# A nanobody against UPF0102 protein HYW15_00700

The target was UPF0102 protein HYW15_00700 from the Parcubacteria group, possibly a single domain of it.

Target sequence: MKTQKQVVGNIGEDLASMFLMKHGFKVIERNYRKKWGEIDIVAEKEGVLHFVEVKAISNPNFRPEDAMRAWKKQRLSRAIRTYLLDHKIPDETDFRIDIAAVFLDFLHKKARIRMLENVNL

Its site combined a helical face, from V7 to H23, with a strand from K109 to M115.

Starting nanobody: QLQLVESGGGLVQPGGSLRLSCEASGFSFSGDEFYWYRQAPGKQRELVAFINSGGGTLYADSVKGRFTISRDNAKNTVYLQMNSLRPEDTAIYYCVTLRDLGDGSIFYWGKGTPVTVSS

Backbone model:
């Protein structure tokens, strides 16, 4: 049986994927996982690779700035490097890192999505 | 406020048909895009079908040729016609819409309507 946290995470990634597709992204892969890190969504737009971290939040007062402080930059960076090597993508290839903050309101069955684009590791 | 209400789910034998409805209220229907999602027990949610404001559609590979999404803007209703149903289609089906806002986007979804396909 899924926990509340697992249910929140699943919906958040689904909604982020829908948001990305509506905004011209092609979703390549979801849930790329290694012991040392993970990438929630790998997407492409206009020939540019995007690694998207999804932060699903049930607290309506949580700010996007807090999502950046809470996420683990080192784990994402390691996972991205592994992804590039696994897919034989040259190190000089341009890519972007984005955060999709998904603010879930299960009571009103709605969610707000805000993108923090092109964040630095 | 925006609300989505799904209906039309139920128990049906394999090979049977059902039509799901999603009635929208609280916004202009003709400008919005709609999705049908489903979630089977123990599985992740998956996109089933999509329809944009212009009537363009997209389907998951697992339902192509069997399911048809449509909209009736006069009734503020989106439909999912499900034919040739299989046990693998057993799930709770959710209607979802996405509205763009100035600084972000908001999704709305309904309570879901359960579909069971079994002998």
């Amino acid at each position: 049986m899924k926990t509340q946290k697992q249910v929140v995470g699943n919906i958040g990634e689904d909604l982020a994927s829908m948001f990305l597709m509506k905004h011209g992204f092609k979703v390549i892969e979801r849930n790329y996982r290694k012991k040392w890190g993970e990438i929630d969504i790998v997407a492409e737009k206009e020939g540019v690779l995007h690694f998207v971290e999804v932060k699903a939040i049930s607290n309506p007062n949580f700010r996007p700035e807090d999502a950046m402080r809470a996420w683990k930059k080192q784990r994402l960076s390691r996972a991205i490097r592994t992804y590039l090597l696994d897919h034989k993508i040259p190190d000089e290839t341009d890519f972007r890192i984005d955060i999709a903050a998904v603010f879930l309101d299960f009571l009103h069955k709605k969610a707000r999505i805000r993108m923090l684009e092109n964040v630095n590791l | 406020q925006l609300q989505l209400v799904e209906s039309g789910g139920g128990l049906v034998q394999p090979g049977g048909s059902l039509r799901l409805s999603c009635e929208a209220s609280g916004f202009s229907f003709s400008g919005d895009e709609f999705y049908w999602y489903r979630q089977a027990p123990g599985k992740q949610r998956e996109l089933v079908a999509f329809i944009n404001s212009g009537g363009g559609t997209l389907y998951a590979d697992s339902v192509k040729g069997r399911f048809t999404i449509s909209r009736d803007n006069a009734k503020n209703t989106v439909y999912l016609q499900m034919n040739s149903l299989r046990p693998e289609d057993t799930a709770i089906y959710y209607c979802v819409t996405l509205r763009d806002l100035g600084d972000g986007s908001i999704f709305y979804w309904g309570k879901g309507t359960p579909v069971t396909v079994s002998s």

The nanobody's CDR3 loop paired with that strand, backbone to backbone, while CDR1, CDR3 and framework side chains met the helix. Numbering is sequential along each chain and follows no antibody scheme. All structures and effects on binding were computed, not measured. Each step edited the reference, meaning the best design up to that point.

## CDR1 and CDR3 around the helix

Step 1, D32L with L98I, gave a better predicted binder and became the reference. Binder position 32, in CDR1, had no lasting target contact in either form. In CDR3, I98 lay against target K22 as leucine had, while binder E33 stopped packing against that lysine. These contacts did not explain the gain.

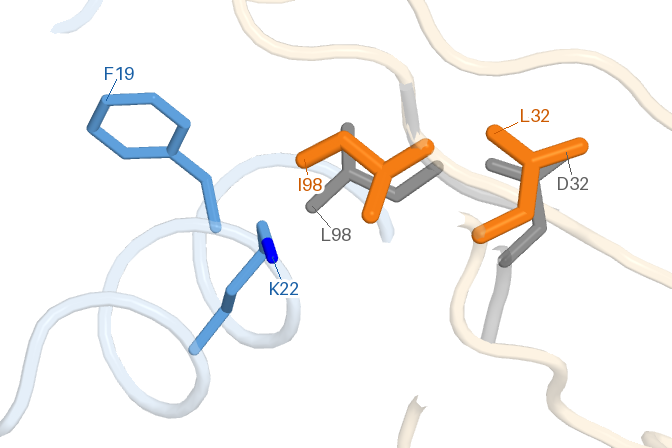
L98I and D32L with target F19 and K22, showing old side chains in gray, new ones in orange and target residues in blue. Dashes in these pictures mark polar contacts in a single prediction; a bond that most other predictions lack is treated as absent in the text.

With F29I and G102P, step 2 was also predicted to bind better, and both edits were kept. Neither position, in CDR1 and CDR3 respectively, engaged the target steadily before or after. Elsewhere, binder Y35 gained a hydrogen bond to the backbone of target M18, and binder L47 and F50 settled against target M21. The benefit may have come indirectly, through loop shape.

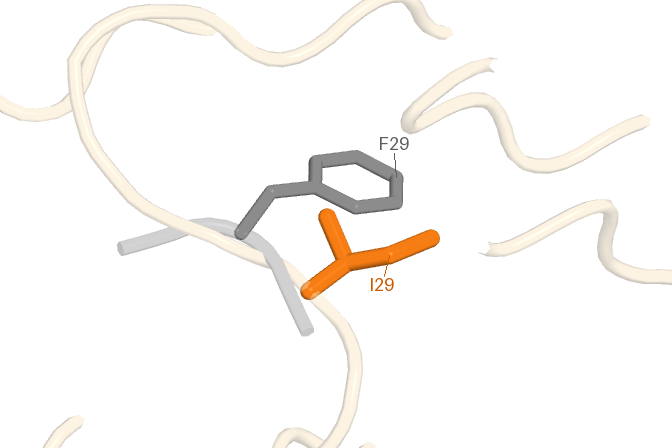
F29I, with no target residue near enough to be drawn.

Step 3 paired D100W with I106A in CDR3 and was predicted to bind far worse. Binder D100 had formed a salt bridge with target K22 and a hydrogen bond with target H23, while binder I106 had rested on target R112. The variant could not be placed reliably, plausibly because tryptophan removed the complementary charge, alanine offered too little surface, or both.

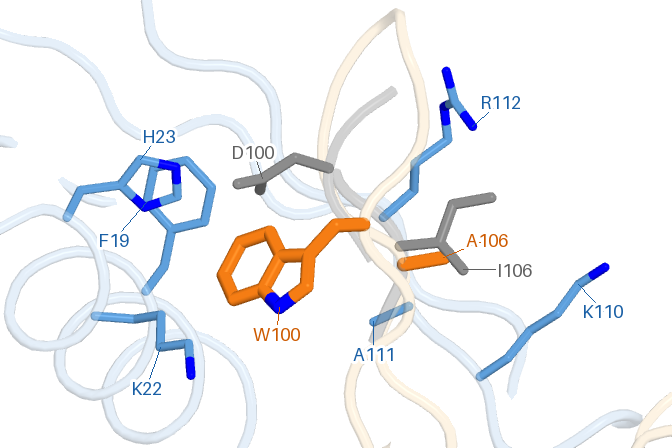
D100W and I106A with target K22, H23, R112 and nearby residues.

Y35D and D103K made step 4 a poorer predicted binder. In CDR1, Y35 had covered target M18 and M21, whereas aspartate found no stable partner. In CDR3, position 103 exchanged its salt bridge with target R112 for a backbone hydrogen bond to target R96, in a different binding pose. Both the lost ring and the charge reversal beside an arginine could have contributed.

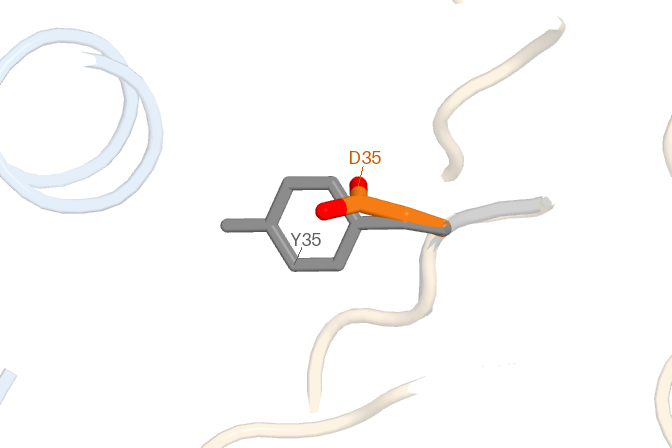
Y35D, with the old binder overlaid on the new pose and no target residue close enough to show.

## CDR3 along the target strand

Step 5, S105I with F107Y, was predicted to bind about as well as the reference and was not kept. The loop slid along the strand: the backbone partner of binder position 105 moved from target I113 to A111, and that of position 107 from target A111 to K109. Binder I105 took over much of F107's hydrophobic patch, including target L15 and F19, perhaps offsetting losses such as binder D100's salt bridge.

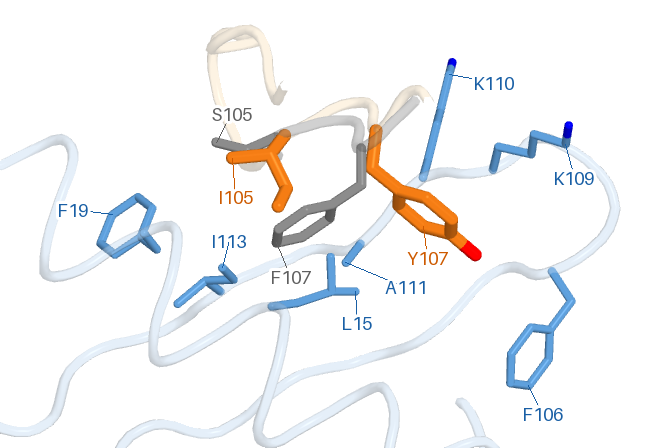
F107Y and S105I with target L15, F19, K109, A111 and I113, the old binder overlaid on the new pose.

In step 6, G104V and S105L produced a far poorer predicted binder. Binder G104 had only grazed target R112 to R114, and binder S105 had leaned on target F19 while pairing with the backbone of target I113. No dependable pose emerged. Larger side chains may have crowded this stretch, or the loop may have needed glycine's flexibility.

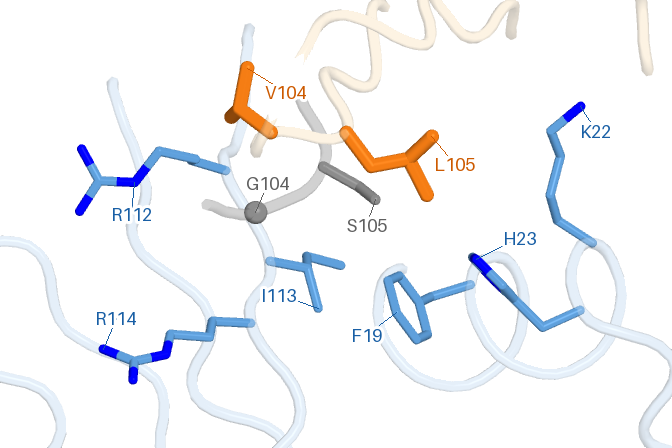
S105L and G104V with target F19, K22, H23 and R112 to R114.

Step 7 combined Y35V with I106T and was predicted to bind worse. Binder V35 still touched target M18 but lost tyrosine's hydrogen bond and its reach to target M21. Binder T106 lay against target K110 instead of R112. Binder Y37 and L47 also lost their packing on the methionines, so thinner coverage of the helix was a possible cause.

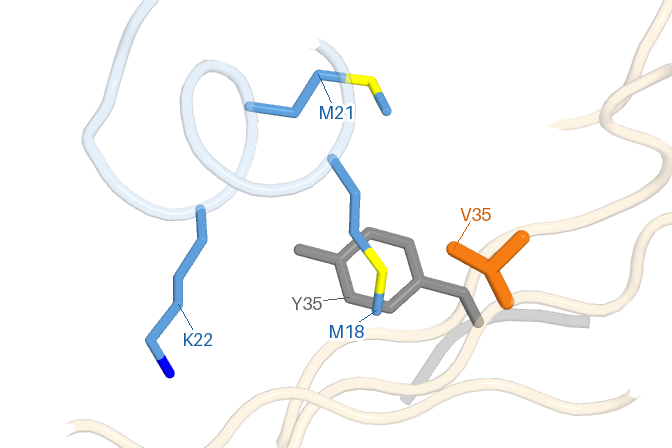
Y35V with target M18, M21 and K22.

The S105R and I106D variant of step 8 was predicted to bind far worse. The small serine by target F19 and the isoleucine on target R112 both became charged, and the pose was left uncertain. Aspartate might seem a natural partner for arginine, but binder position 106 may instead have suited the nonpolar stem of that side chain.

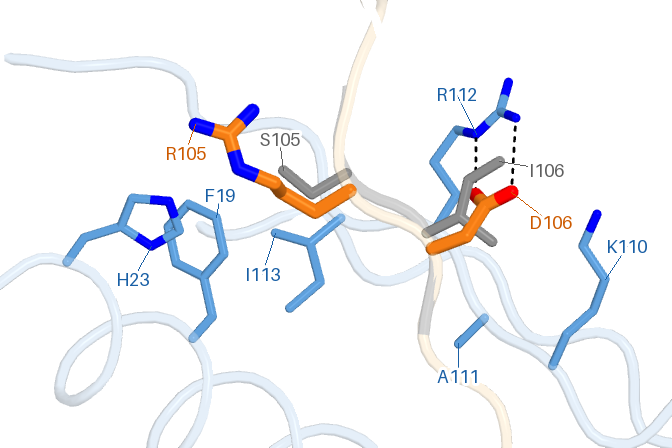
S105R and I106D with target F19, H23 and K110 to I113.

Step 9, G104P with I106D, was likewise a far poorer predicted binder. It gave no trustworthy pose from which to read new contacts. The repeat cast suspicion on aspartate as a replacement for isoleucine's packing against target R112, although a rigid proline beside the strand could have been damaging by itself.

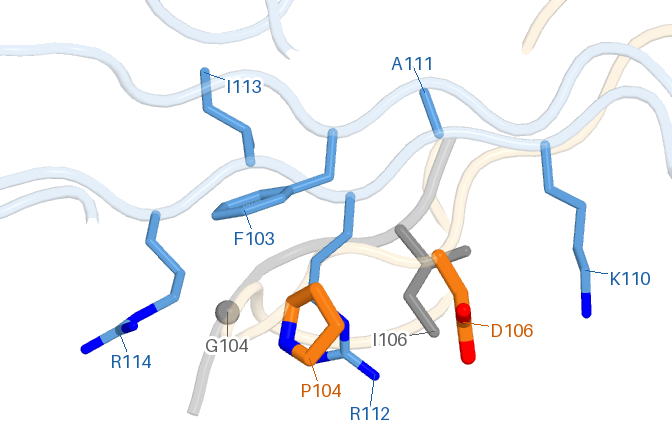
I106D and G104P overlaid on the earlier design's pose, with target F103 and K110 to R114.

## The methionine patch and the salt bridges

Y35W and D103Y left predicted binding about unchanged in step 10, so the step 2 design remained the reference. Binder W35 lay against target M18 and K22 without tyrosine's hydrogen bond, and binder Y103 merely brushed target R112 where aspartate had formed a salt bridge. Unless the edits offset each other, another aromatic ring could serve at 35 and that bridge was dispensable.

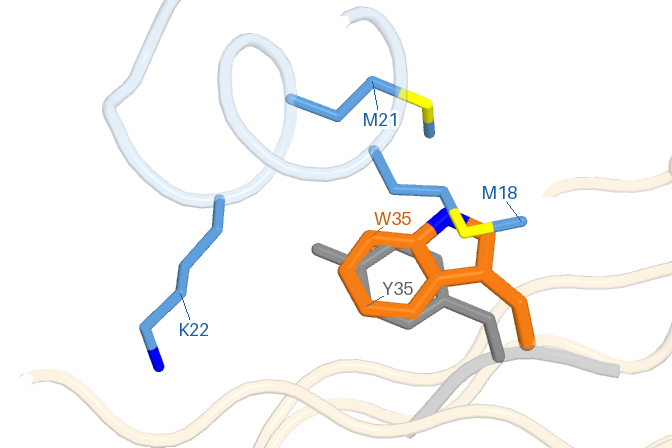
Y35W with target M18, M21 and K22.

Step 11 introduced D100S and D103I and was predicted to bind far worse. Both positions lost their salt bridges, leaving binder S100 in faint contact with target K22 and binder I103 with target R114. Binder L47 and F50 also came away from target M21. Since step 10 had tolerated losing D103, D100 seemed the costlier loss, though it was not tested alone.

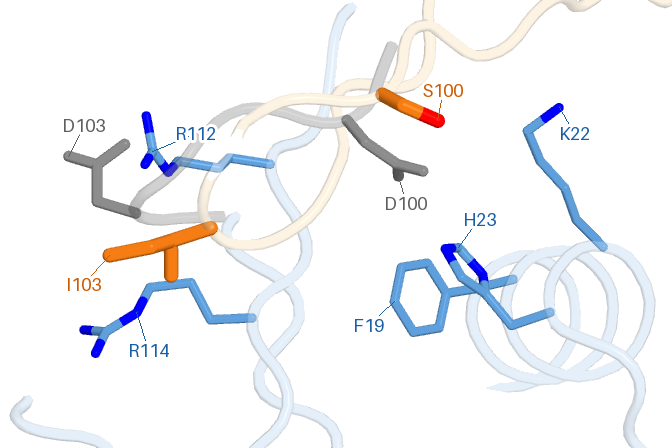
D100S and D103I with target F19, K22, H23, R112 and R114.

## CDR3 between helix and strand

Step 12, S105G with I106V, yielded a better predicted binder and became the reference. Binder G105 kept the backbone bond to target I113 but gave up packing on target F19, and binder V106 only skimmed target A111 and R112. Meanwhile, binder L101 came to rest on target R112, and binder D103 added a salt bridge to target R114 and a backbone bond to target M115. The smaller residues may have let the loop follow the strand further.

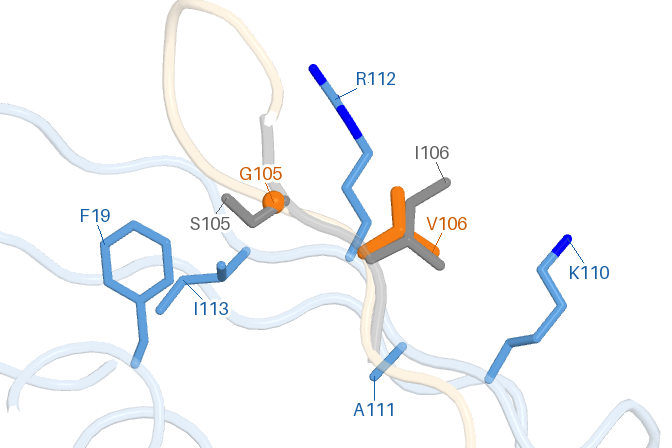
S105G and I106V with target F19 and K110 to I113.

With E33A and the reversal G105S, step 13 was a comparable predicted binder and was not adopted. In CDR1, A33 still touched target K22 but could not form glutamate's salt bridge. Binder S105 regained target F19, while binder L101 lost target R112. The result suggested that neither the charge at 33 nor glycine at 105 was essential.

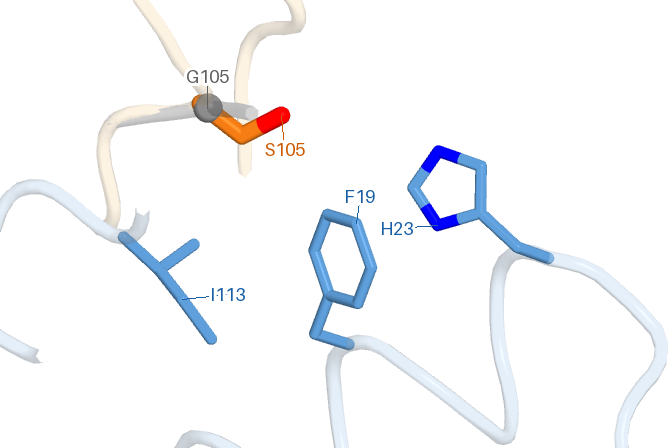
G105S with target F19, H23 and I113.

Step 14 joined G104P to G105S and was predicted to bind far worse. Proline pressed against target R112 to R114, where glycine had made only light contact, and serine again met target F19. However, binder D103 lost its salt bridge to target R112 and its backbone bond to target M115. Because G105S had been tolerated in step 13, proline's restricted backbone was the likelier cause.

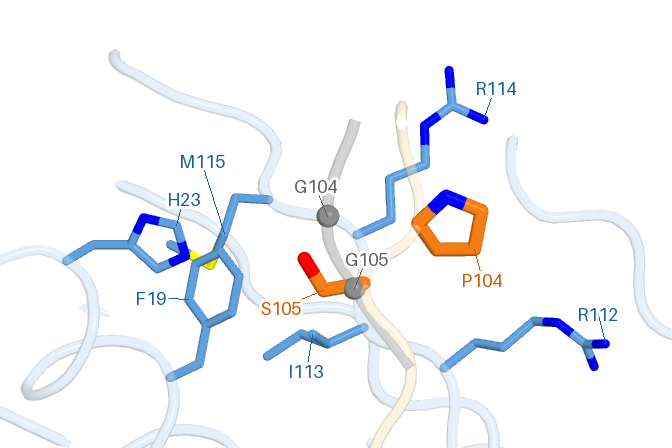
G105S and G104P with target F19, H23 and R112 to M115.

## The hydrophobic face of the helix

D100Y and F107W, in step 15, gave a far poorer predicted binder. Binder F107 had fitted among target L15, F19, A111 and I113, where tryptophan may have been too bulky. Tyrosine at 100 also removed the acid facing target K22 and H23. With no credible pose, these explanations could not be separated.

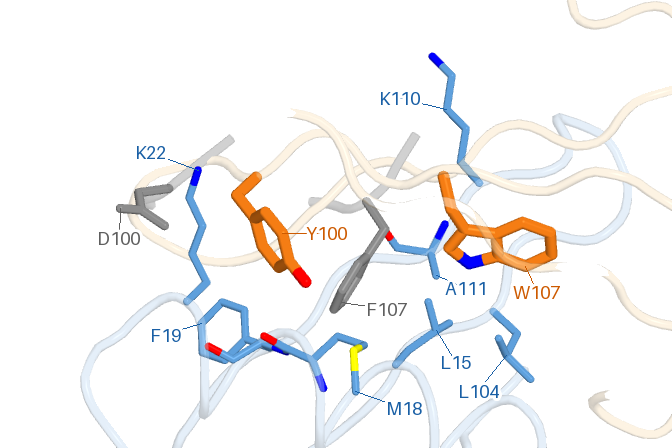
F107W and D100Y with target L15, M18, F19, K22, A111 and nearby residues.

Step 16, with the CDR3 edits V96L and G104L, was predicted to bind far worse. Binder L96 met target M18 as valine had, and binder L104 added packing on target R112. Yet binder Y35 and I98 lost hydrogen bonds to the helix, and binder L47 left target M21. Extra bulk at either position may have disturbed how the nanobody sat.

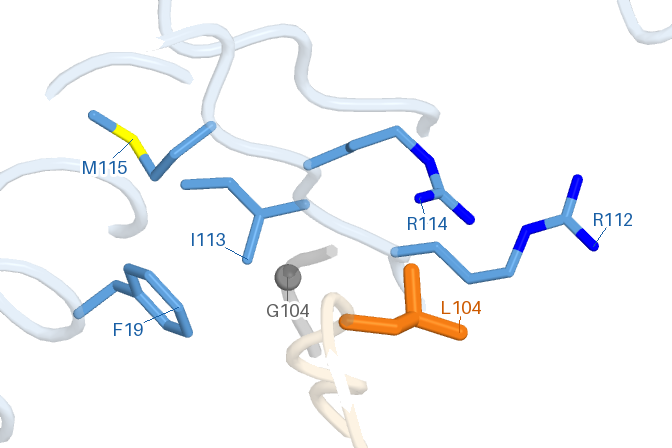
G104L with target F19 and R112 to M115.

Y35R and F50H made step 17 a poorer predicted binder. Binder R35 stayed on target M18 without the hydrogen bond, while H50, in CDR2, lost phenylalanine's contact with target M21. Salt bridges from binder E33 to target K22 and from binder R45 to target D14 also disappeared. The more polar side chains probably suited the methionines less well.

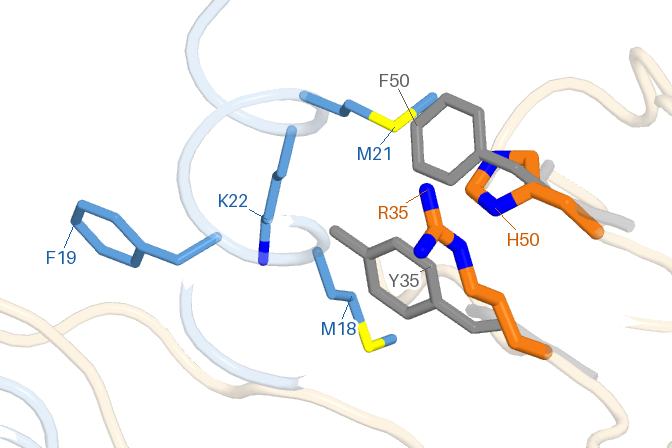
Y35R and F50H with target M18, F19, M21 and K22.

## The interface as a whole

The best design was that of step 12, carrying F29I, D32L, L98I, G102P, S105G and I106V. It was predicted to bind far better than the start, with a confidently modelled interface.

Final sequence: QLQLVESGGGLVQPGGSLRLSCEASGFSISGLEFYWYRQAPGKQRELVAFINSGGGTLYADSVKGRFTISRDNAKNTVYLQMNSLRPEDTAIYYCVTIRDLPDGGVFYWGKGTPVTVSS

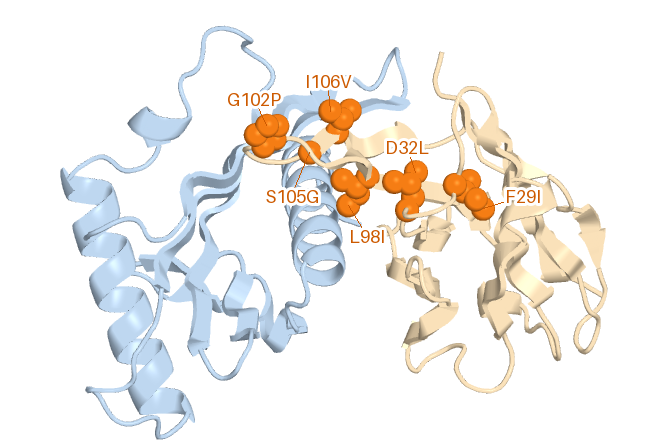
The final complex, with the target in pale blue, the binder in pale orange and side chains that differ from the start as orange spheres.

Because edits came in pairs, preferences at single positions remained inferences. Along the target strand, the predictions favored backbone pairing through binder positions 103, 105, 107 and 109. That arrangement went with glycine at 104, glycine or serine at 105, valine or isoleucine at 106, and the rings of binder F107 and W109 between helix and strand.

On the helix, they favored an aromatic residue at binder position 35, with Y37, L47, F50, V96 and I98 helping to cover target M18 and M21. An acid at binder position 100, facing target K22 and H23, appeared more important than those at 33 and 103.

The predictions argued against replacing binder G104 or D100, putting small or charged residues at 35, or putting alanine or polar residues at 106. Larger side chains at 105 or 107 at best accompanied a shifted pose with no predicted gain.